# Side-chain changes in a minibinder against cyclophilin cyp5

A cyclophilin's active site is a shallow, greasy pocket ringed by polar groups, so a binder must cover nonpolar surface while satisfying the charges and hydrogen-bonding groups beside it. The target here is the peptidyl-prolyl cis-trans isomerase cyp5 from Rhizopus delemar, and the binder is an 85-residue minibinder that faces it with helices 2 and 3. All structures and effects come from a structure prediction model, and real binding may differ.

Target sequence: MAAKNLPKVFFDVAVNGKPSGRLTFKLFSDTVPKTAENFRALCTGEKGTGVSGKPLHYKGSHFHRIIPGFMAQGGDFTMGNGRGGESIYGHKFNDENFTLKHTGKGVLSMANAGPNTNGSQFFITFDKTPWLDGNHTVFGQLVEGNQVLEILEQHGTQSGMPTAKVEIVDCGEIKN

Starting binder sequence: SPQEEFERLKKQIYATIKKIRAVKKLGGGKKEKAEDEKLMRKLSSLMIKMFRLLNFGIDPDDPNLDKQWRILRKIAKMYKELEAQ

Modelled complex:
Amino acid sequence: MAAKNLPKVFFDVAVNGKPSGRLTFKLFSDTVPKTAENFRALCTGEKGTGVSGKPLHYKGSHFHRIIPGFMAQGGDFTMGNGRGGESIYGHKFNDENFTLKHTGKGVLSMANAGPNTNGSQFFITFDKTPWLDGNHTVFGQLVEGNQVLEILEQHGTQSGMPTAKVEIVDCGEIKN
Amino acid sequence: SPQEEFERLKKQIYATIKKIRAVKKLGGGKKEKAEDEKLMRKLSSLMIKMFRLLNFGIDPDDPNLDKQWRILRKIAKMYKELEAQ
């Protein structure tokens, strides 16, 4: 009976400042506890200031690349452009495992620059991405807010430059 | 250079796709299915290298980056089509 209540977190999303709804994710802390805990704590902001001198917090960050039919990528709260980010464990942490796969829409997975380079950048899939299996750690799944995920996809482009600023205006853990 | 690496990966990816298509035309024998699986794994590995290069290896202000992401998206669509065959 342990671990049946996996942590839930949320992003409240705005598009060019207009509130557009909530994405709610379940985190697989039973399978990838270290990776899930990083994301959970970056949603709450509870770890304070990181080694970069920036808050360890997704609040106020944006999705910098959105590619329809593929994924939306965000979590760069240090530089905002894909060059930055930081984990609660320091700049980077190791790949925990690759047990969970990119099987469909709404999968949360870590972006990385190669083996053992996880920071804070993540992506949410719009469709299965099986070619990423074994190389990116899947750690969560969207459980509410499919309409909001569709809004994100609508603001993507083939090159991934979003057509609007898609911002996480609030985020945190959902306690039930 | 990161741009030279992108072009090398792109060339290897399209060469691998060509080989996969050729194997699929030969029919569904055991040898052909095993070769298909091997080539699809090679394709995935090359695509992952390109994904990482575009995300973290190439300067986000590089003027070629938008076109390069478009190329990866096109390759990912080809992957899904090949996987379904």

Each mutant is built on, and compared with, the best design so far, called the parent.

## S45K/R70E

Binder S45, on helix 2, has no steady contact with the target, while R70, on helix 3, rests against target Q158. The S45K/R70E mutant is predicted to bind more tightly than the starting design and becomes the parent.

K45 also finds no steady partner, but E70 reaches target S159 as well as Q158, and binder R52 settles against target N112. The shorter, acidic side chain may suit this loop, though the two changes cannot be credited separately.

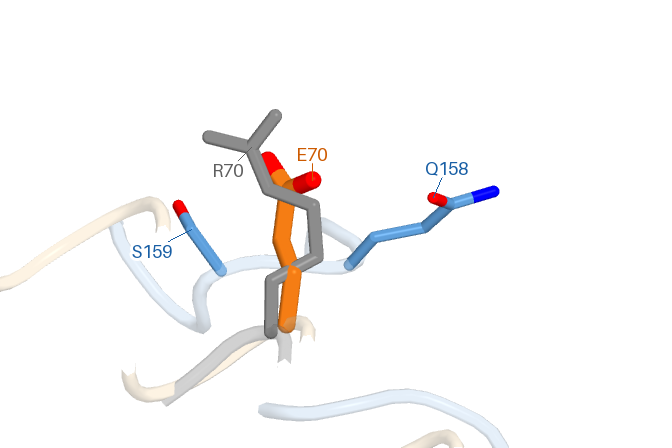
R70E beside target Q158 and S159, with the old side chain gray, the new one orange and target residues blue. Here and below, any dashes link polar atoms that lie close in one sampled model; a bond that most other predictions lack is treated as absent in the text.

## I48V/F51W

On helix 2, binder I48 touches target W131, L132 and N135, and binder F51 sits among target F70, W131, L132 and H136. When I48V/F51W is introduced, predicted binding declines, so the parent stays.

V48 loses target L132, and W51 trades target H136 for F123. Binder R52, F56 and L72 also lose contacts. The bulkier indole may shift the helix, but this mutant alone cannot assign the blame.

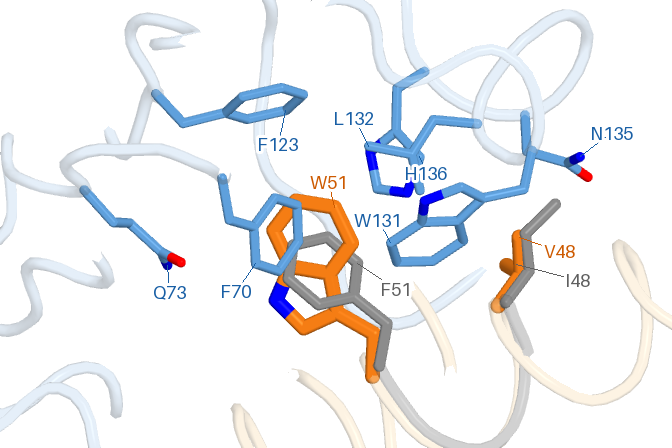
I48V/F51W among target F70, F123, W131, L132, N135 and H136.

## W69F

Binder W69, on helix 3, lies against target R65, I67 and S159. In terms of modelled binding, W69F is a step backward and is dropped.

F69 keeps all three neighbors, and binder R73 even gains a hydrogen bond to target Q158, so the contacts do not explain the loss. Perhaps the smaller ring buries less surface.

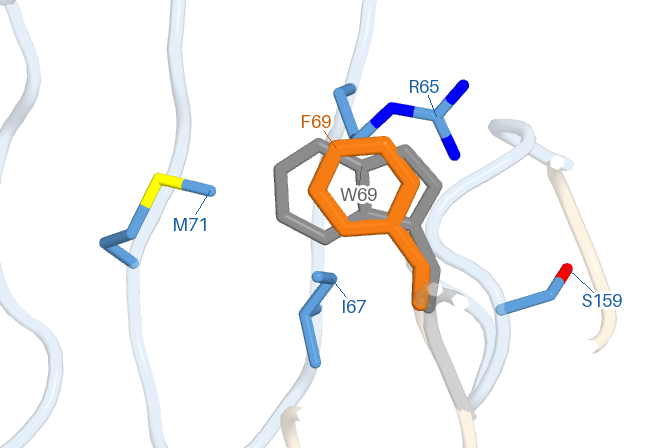
W69F beside target R65, I67, M71 and S159.

## I48F

This change puts a ring in place of binder I48, which meets target W131, L132 and N135. Placed in the parent, I48F shifts computed binding unfavorably and is not kept.

F48 touches target N135 and H136, leaving W131 and L132, and binder R52 loses its hydrogen bonds to target N112 and the N135 backbone. The ring seems too large to fit without disturbing that arginine.

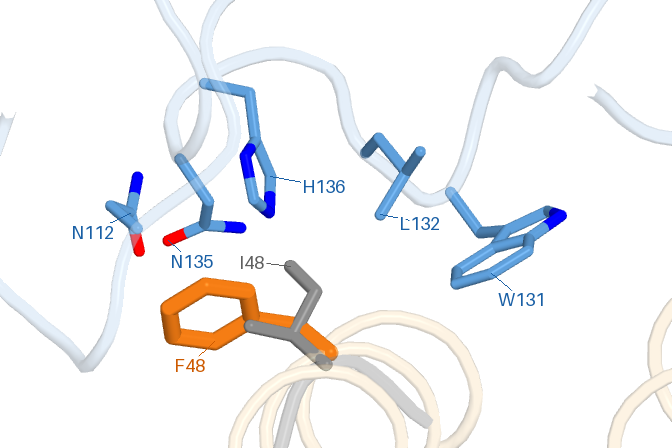
I48F near target N112, W131, L132, N135 and H136.

## N55S

Binder N55, on helix 2, hydrogen-bonds to target Q73. With N55S, predicted affinity rises slightly, and this mutant becomes the parent.

Serine keeps the bond. Binder W69 gains target M71, while binder L72 and A76 draw away from target W131, and binder Y79 from target P130. A smaller polar group may make the same bond with less crowding.

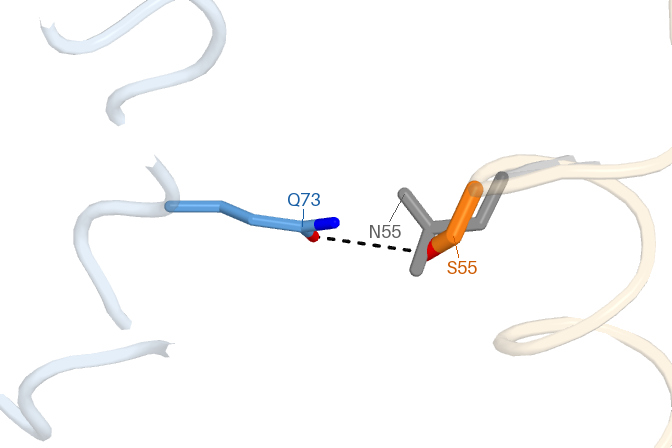
N55S beside target Q73.

## M47D/L65Q

Binder M47, on helix 2, leans on target W131, and binder L65, on helix 3, only grazes target R65. For M47D/L65Q, the expected strength of binding shrinks sharply, and both changes are discarded.

The model cannot place this binder with confidence, so no new contacts can be read. A carboxylate beside an indole may be costly, or losing two hydrophobic side chains may loosen the binder's fold. Either change could be responsible.

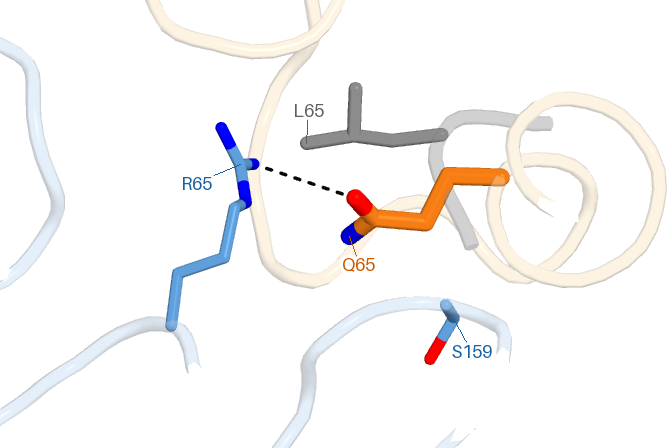
L65Q near target R65 and S159.

## R73T

Binder R73, on helix 3, stretches along target I67 and Q158. The R73T mutant is predicted to bind about as tightly as the parent, which is retained.

T73 still touches target I67 and hydrogen-bonds to the Q158 backbone, and binder K77 gains a hydrogen bond to target Q158. These bonds may offset the loss of the long side chain.

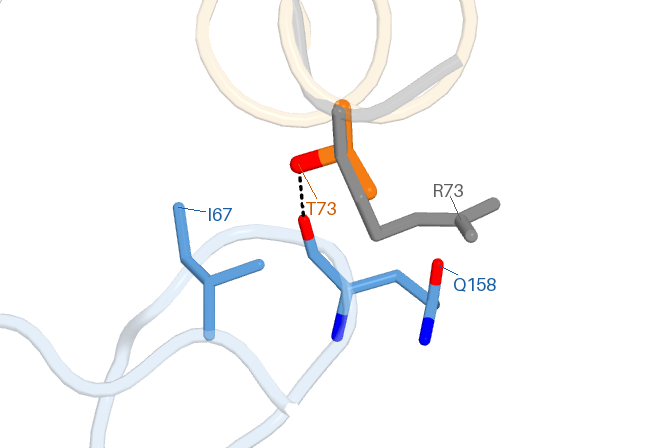
R73T beside target I67 and Q158.

## L72F

Binder L72, on helix 3, makes only glancing contact with target F70 and W131. When L72F is introduced, modelled binding declines steeply, and leucine stays.

F72 presses on target F70, and binder A76 and Y79 regain contacts, but binder F51 loses target F123 and W131. The new ring probably competes with F51 for space.

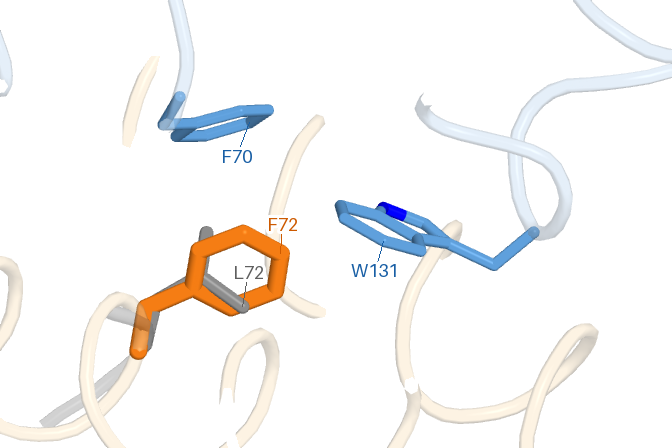
L72F beside target F70 and W131.

## I48V

Binder I48, still against target W131, L132 and N135, is now shortened by one carbon with no accompanying change. In terms of predicted binding, I48V is a slight improvement and is carried forward.

V48 keeps all three partners, and binder A76 returns to target W131. A compact branched side chain may let the helices sit closer. This also points to F51W as the likely cause of the I48V/F51W loss, although the parents differ at position 55.

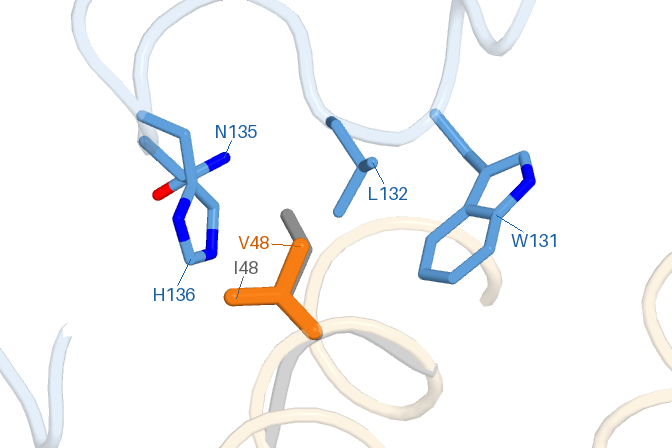
I48V near target W131, L132, N135 and H136.

## S55H

Binder S55 offers its hydroxyl to target Q73. S55H, placed in the parent, shifts computed binding very unfavorably and is rejected.

H55 keeps the hydrogen bond and also presses against Q73. Binder Y79 and E83 gain target P130, but binder F56 loses target A111, and binder W69 loses target M71. Serine, asparagine and histidine all make the bond, so size is the likelier reason they rank in that order.

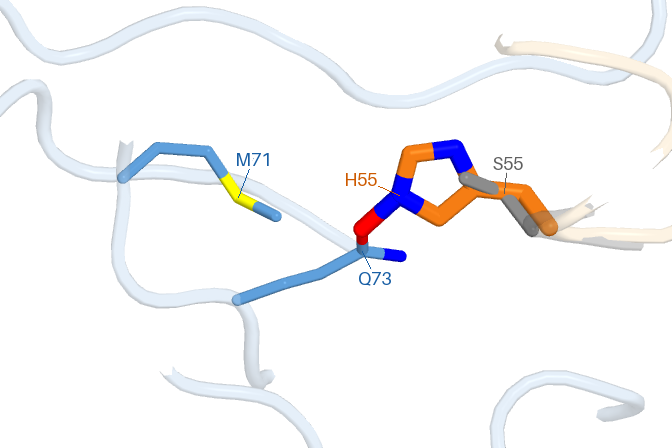
S55H beside target M71 and Q73.

## L72V

Binder L72, which just brushes target F70 and W131, is replaced by a smaller, β-branched residue. With L72V, predicted affinity falls, and the parent stands.

V72 touches target F70 and binder Y79 gains target P130, but binder W69 loses target M71. Since larger and smaller replacements both fare worse, leucine may act as a well-sized spacer. Valine is also less favorable in helices.

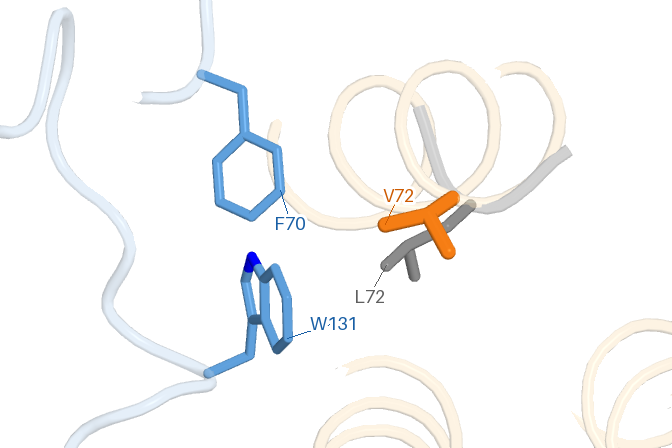
L72V beside target F70 and W131.

## D66L/R73N

On helix 3, binder D66 forms a salt bridge with target R65 and touches S159. Binder R73 contacts target I67 and Q158 and, in this parent, hydrogen-bonds to the P68 backbone. For D66L/R73N, the modelled strength of binding shrinks, and neither change is kept.

L66 meets target S159 and M161 but cannot pair with R65. N73 touches target I67 and bonds to the Q158 backbone. Binder F51 and W69 lose contacts, and S55 its hydrogen bond. Because N73 resembles the tolerated T73, the missing salt bridge is the likelier cause, though D66L is untested alone.

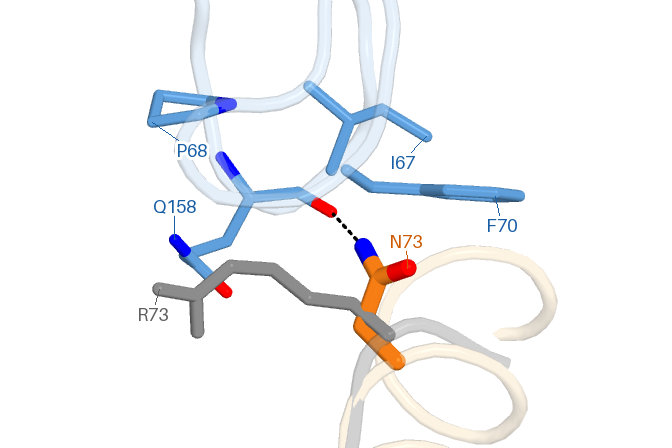
R73N near target I67, P68, F70 and Q158.

## G57A

Binder G57, late in helix 2, has no lasting contact with the target. The G57A mutant is expected to bind about as tightly as the parent, so glycine remains.

The A57 backbone gains a hydrogen bond to target R83. An exposed bond may add little, since it replaces bonds to water.

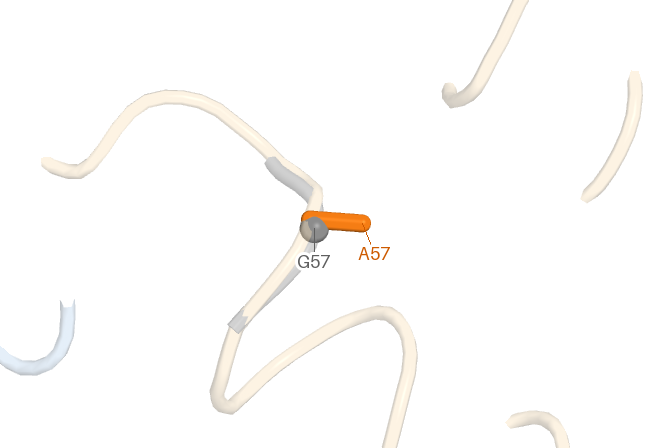
G57A, with no target residue close enough to be drawn.

## F56L

Binder F56, on helix 2, covers target A111, N112, A113 and Q121. When F56L is introduced, predicted binding declines, and phenylalanine stays.

L56 keeps the first three partners but misses target Q121, and binder E70 loses target S159. The flat ring probably fills this recess more completely.

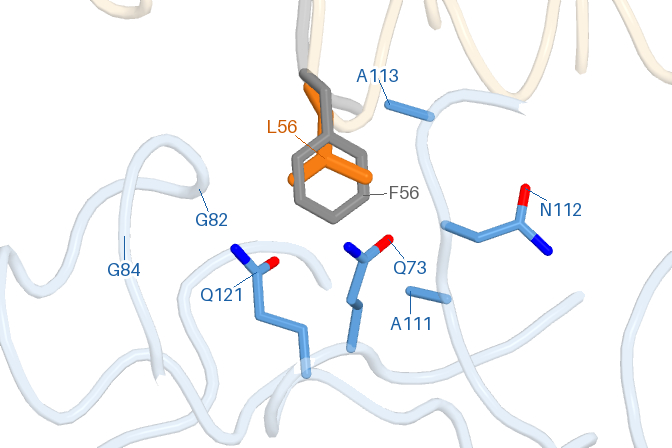
F56L among target Q73, A111, N112, A113 and Q121.

## What this target wants from a binder

The best design in the series carries S45K/I48V/N55S/R70E. It is predicted to bind far better than the start, with a confidently modelled interface.

Final binder sequence: SPQEEFERLKKQIYATIKKIRAVKKLGGGKKEKAEDEKLMRKLSKLMVKMFRLLSFGIDPDDPNLDKQWEILRKIAKMYKELEAQ

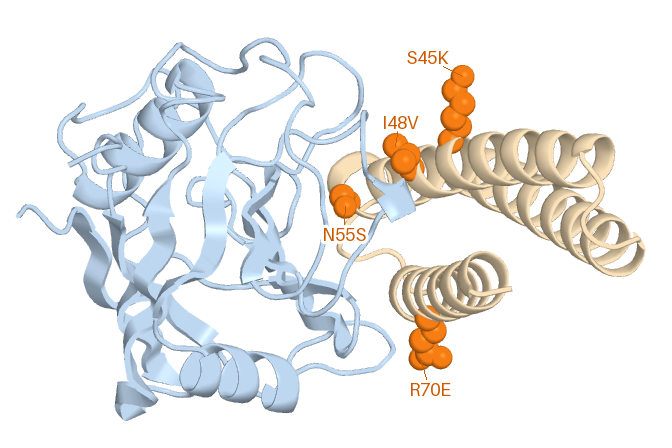
The final complex, with the target pale blue, the binder pale orange and side chains that differ from the start as orange spheres.

The predictions favor three aromatic anchors on the binder: F51 in the pocket lined by target F70, F123 and W131, F56 against target A111 to A113 and Q121, and W69 over target R65, I67 and M71. Around them, they prefer binder residues that leave room: valine at 48, a small hydrogen-bonding serine at 55 and leucine at 72.

On evidence from paired changes only, they also favor hydrophobic M47 and L65, an acidic D66 facing target R65, and E70 together with K45. Binder positions 57 and 73 tolerate alanine and threonine respectively. The changes to avoid are rings at 48, 55 or 72, smaller side chains at 56, 69 or 72, and probably a larger ring at 51.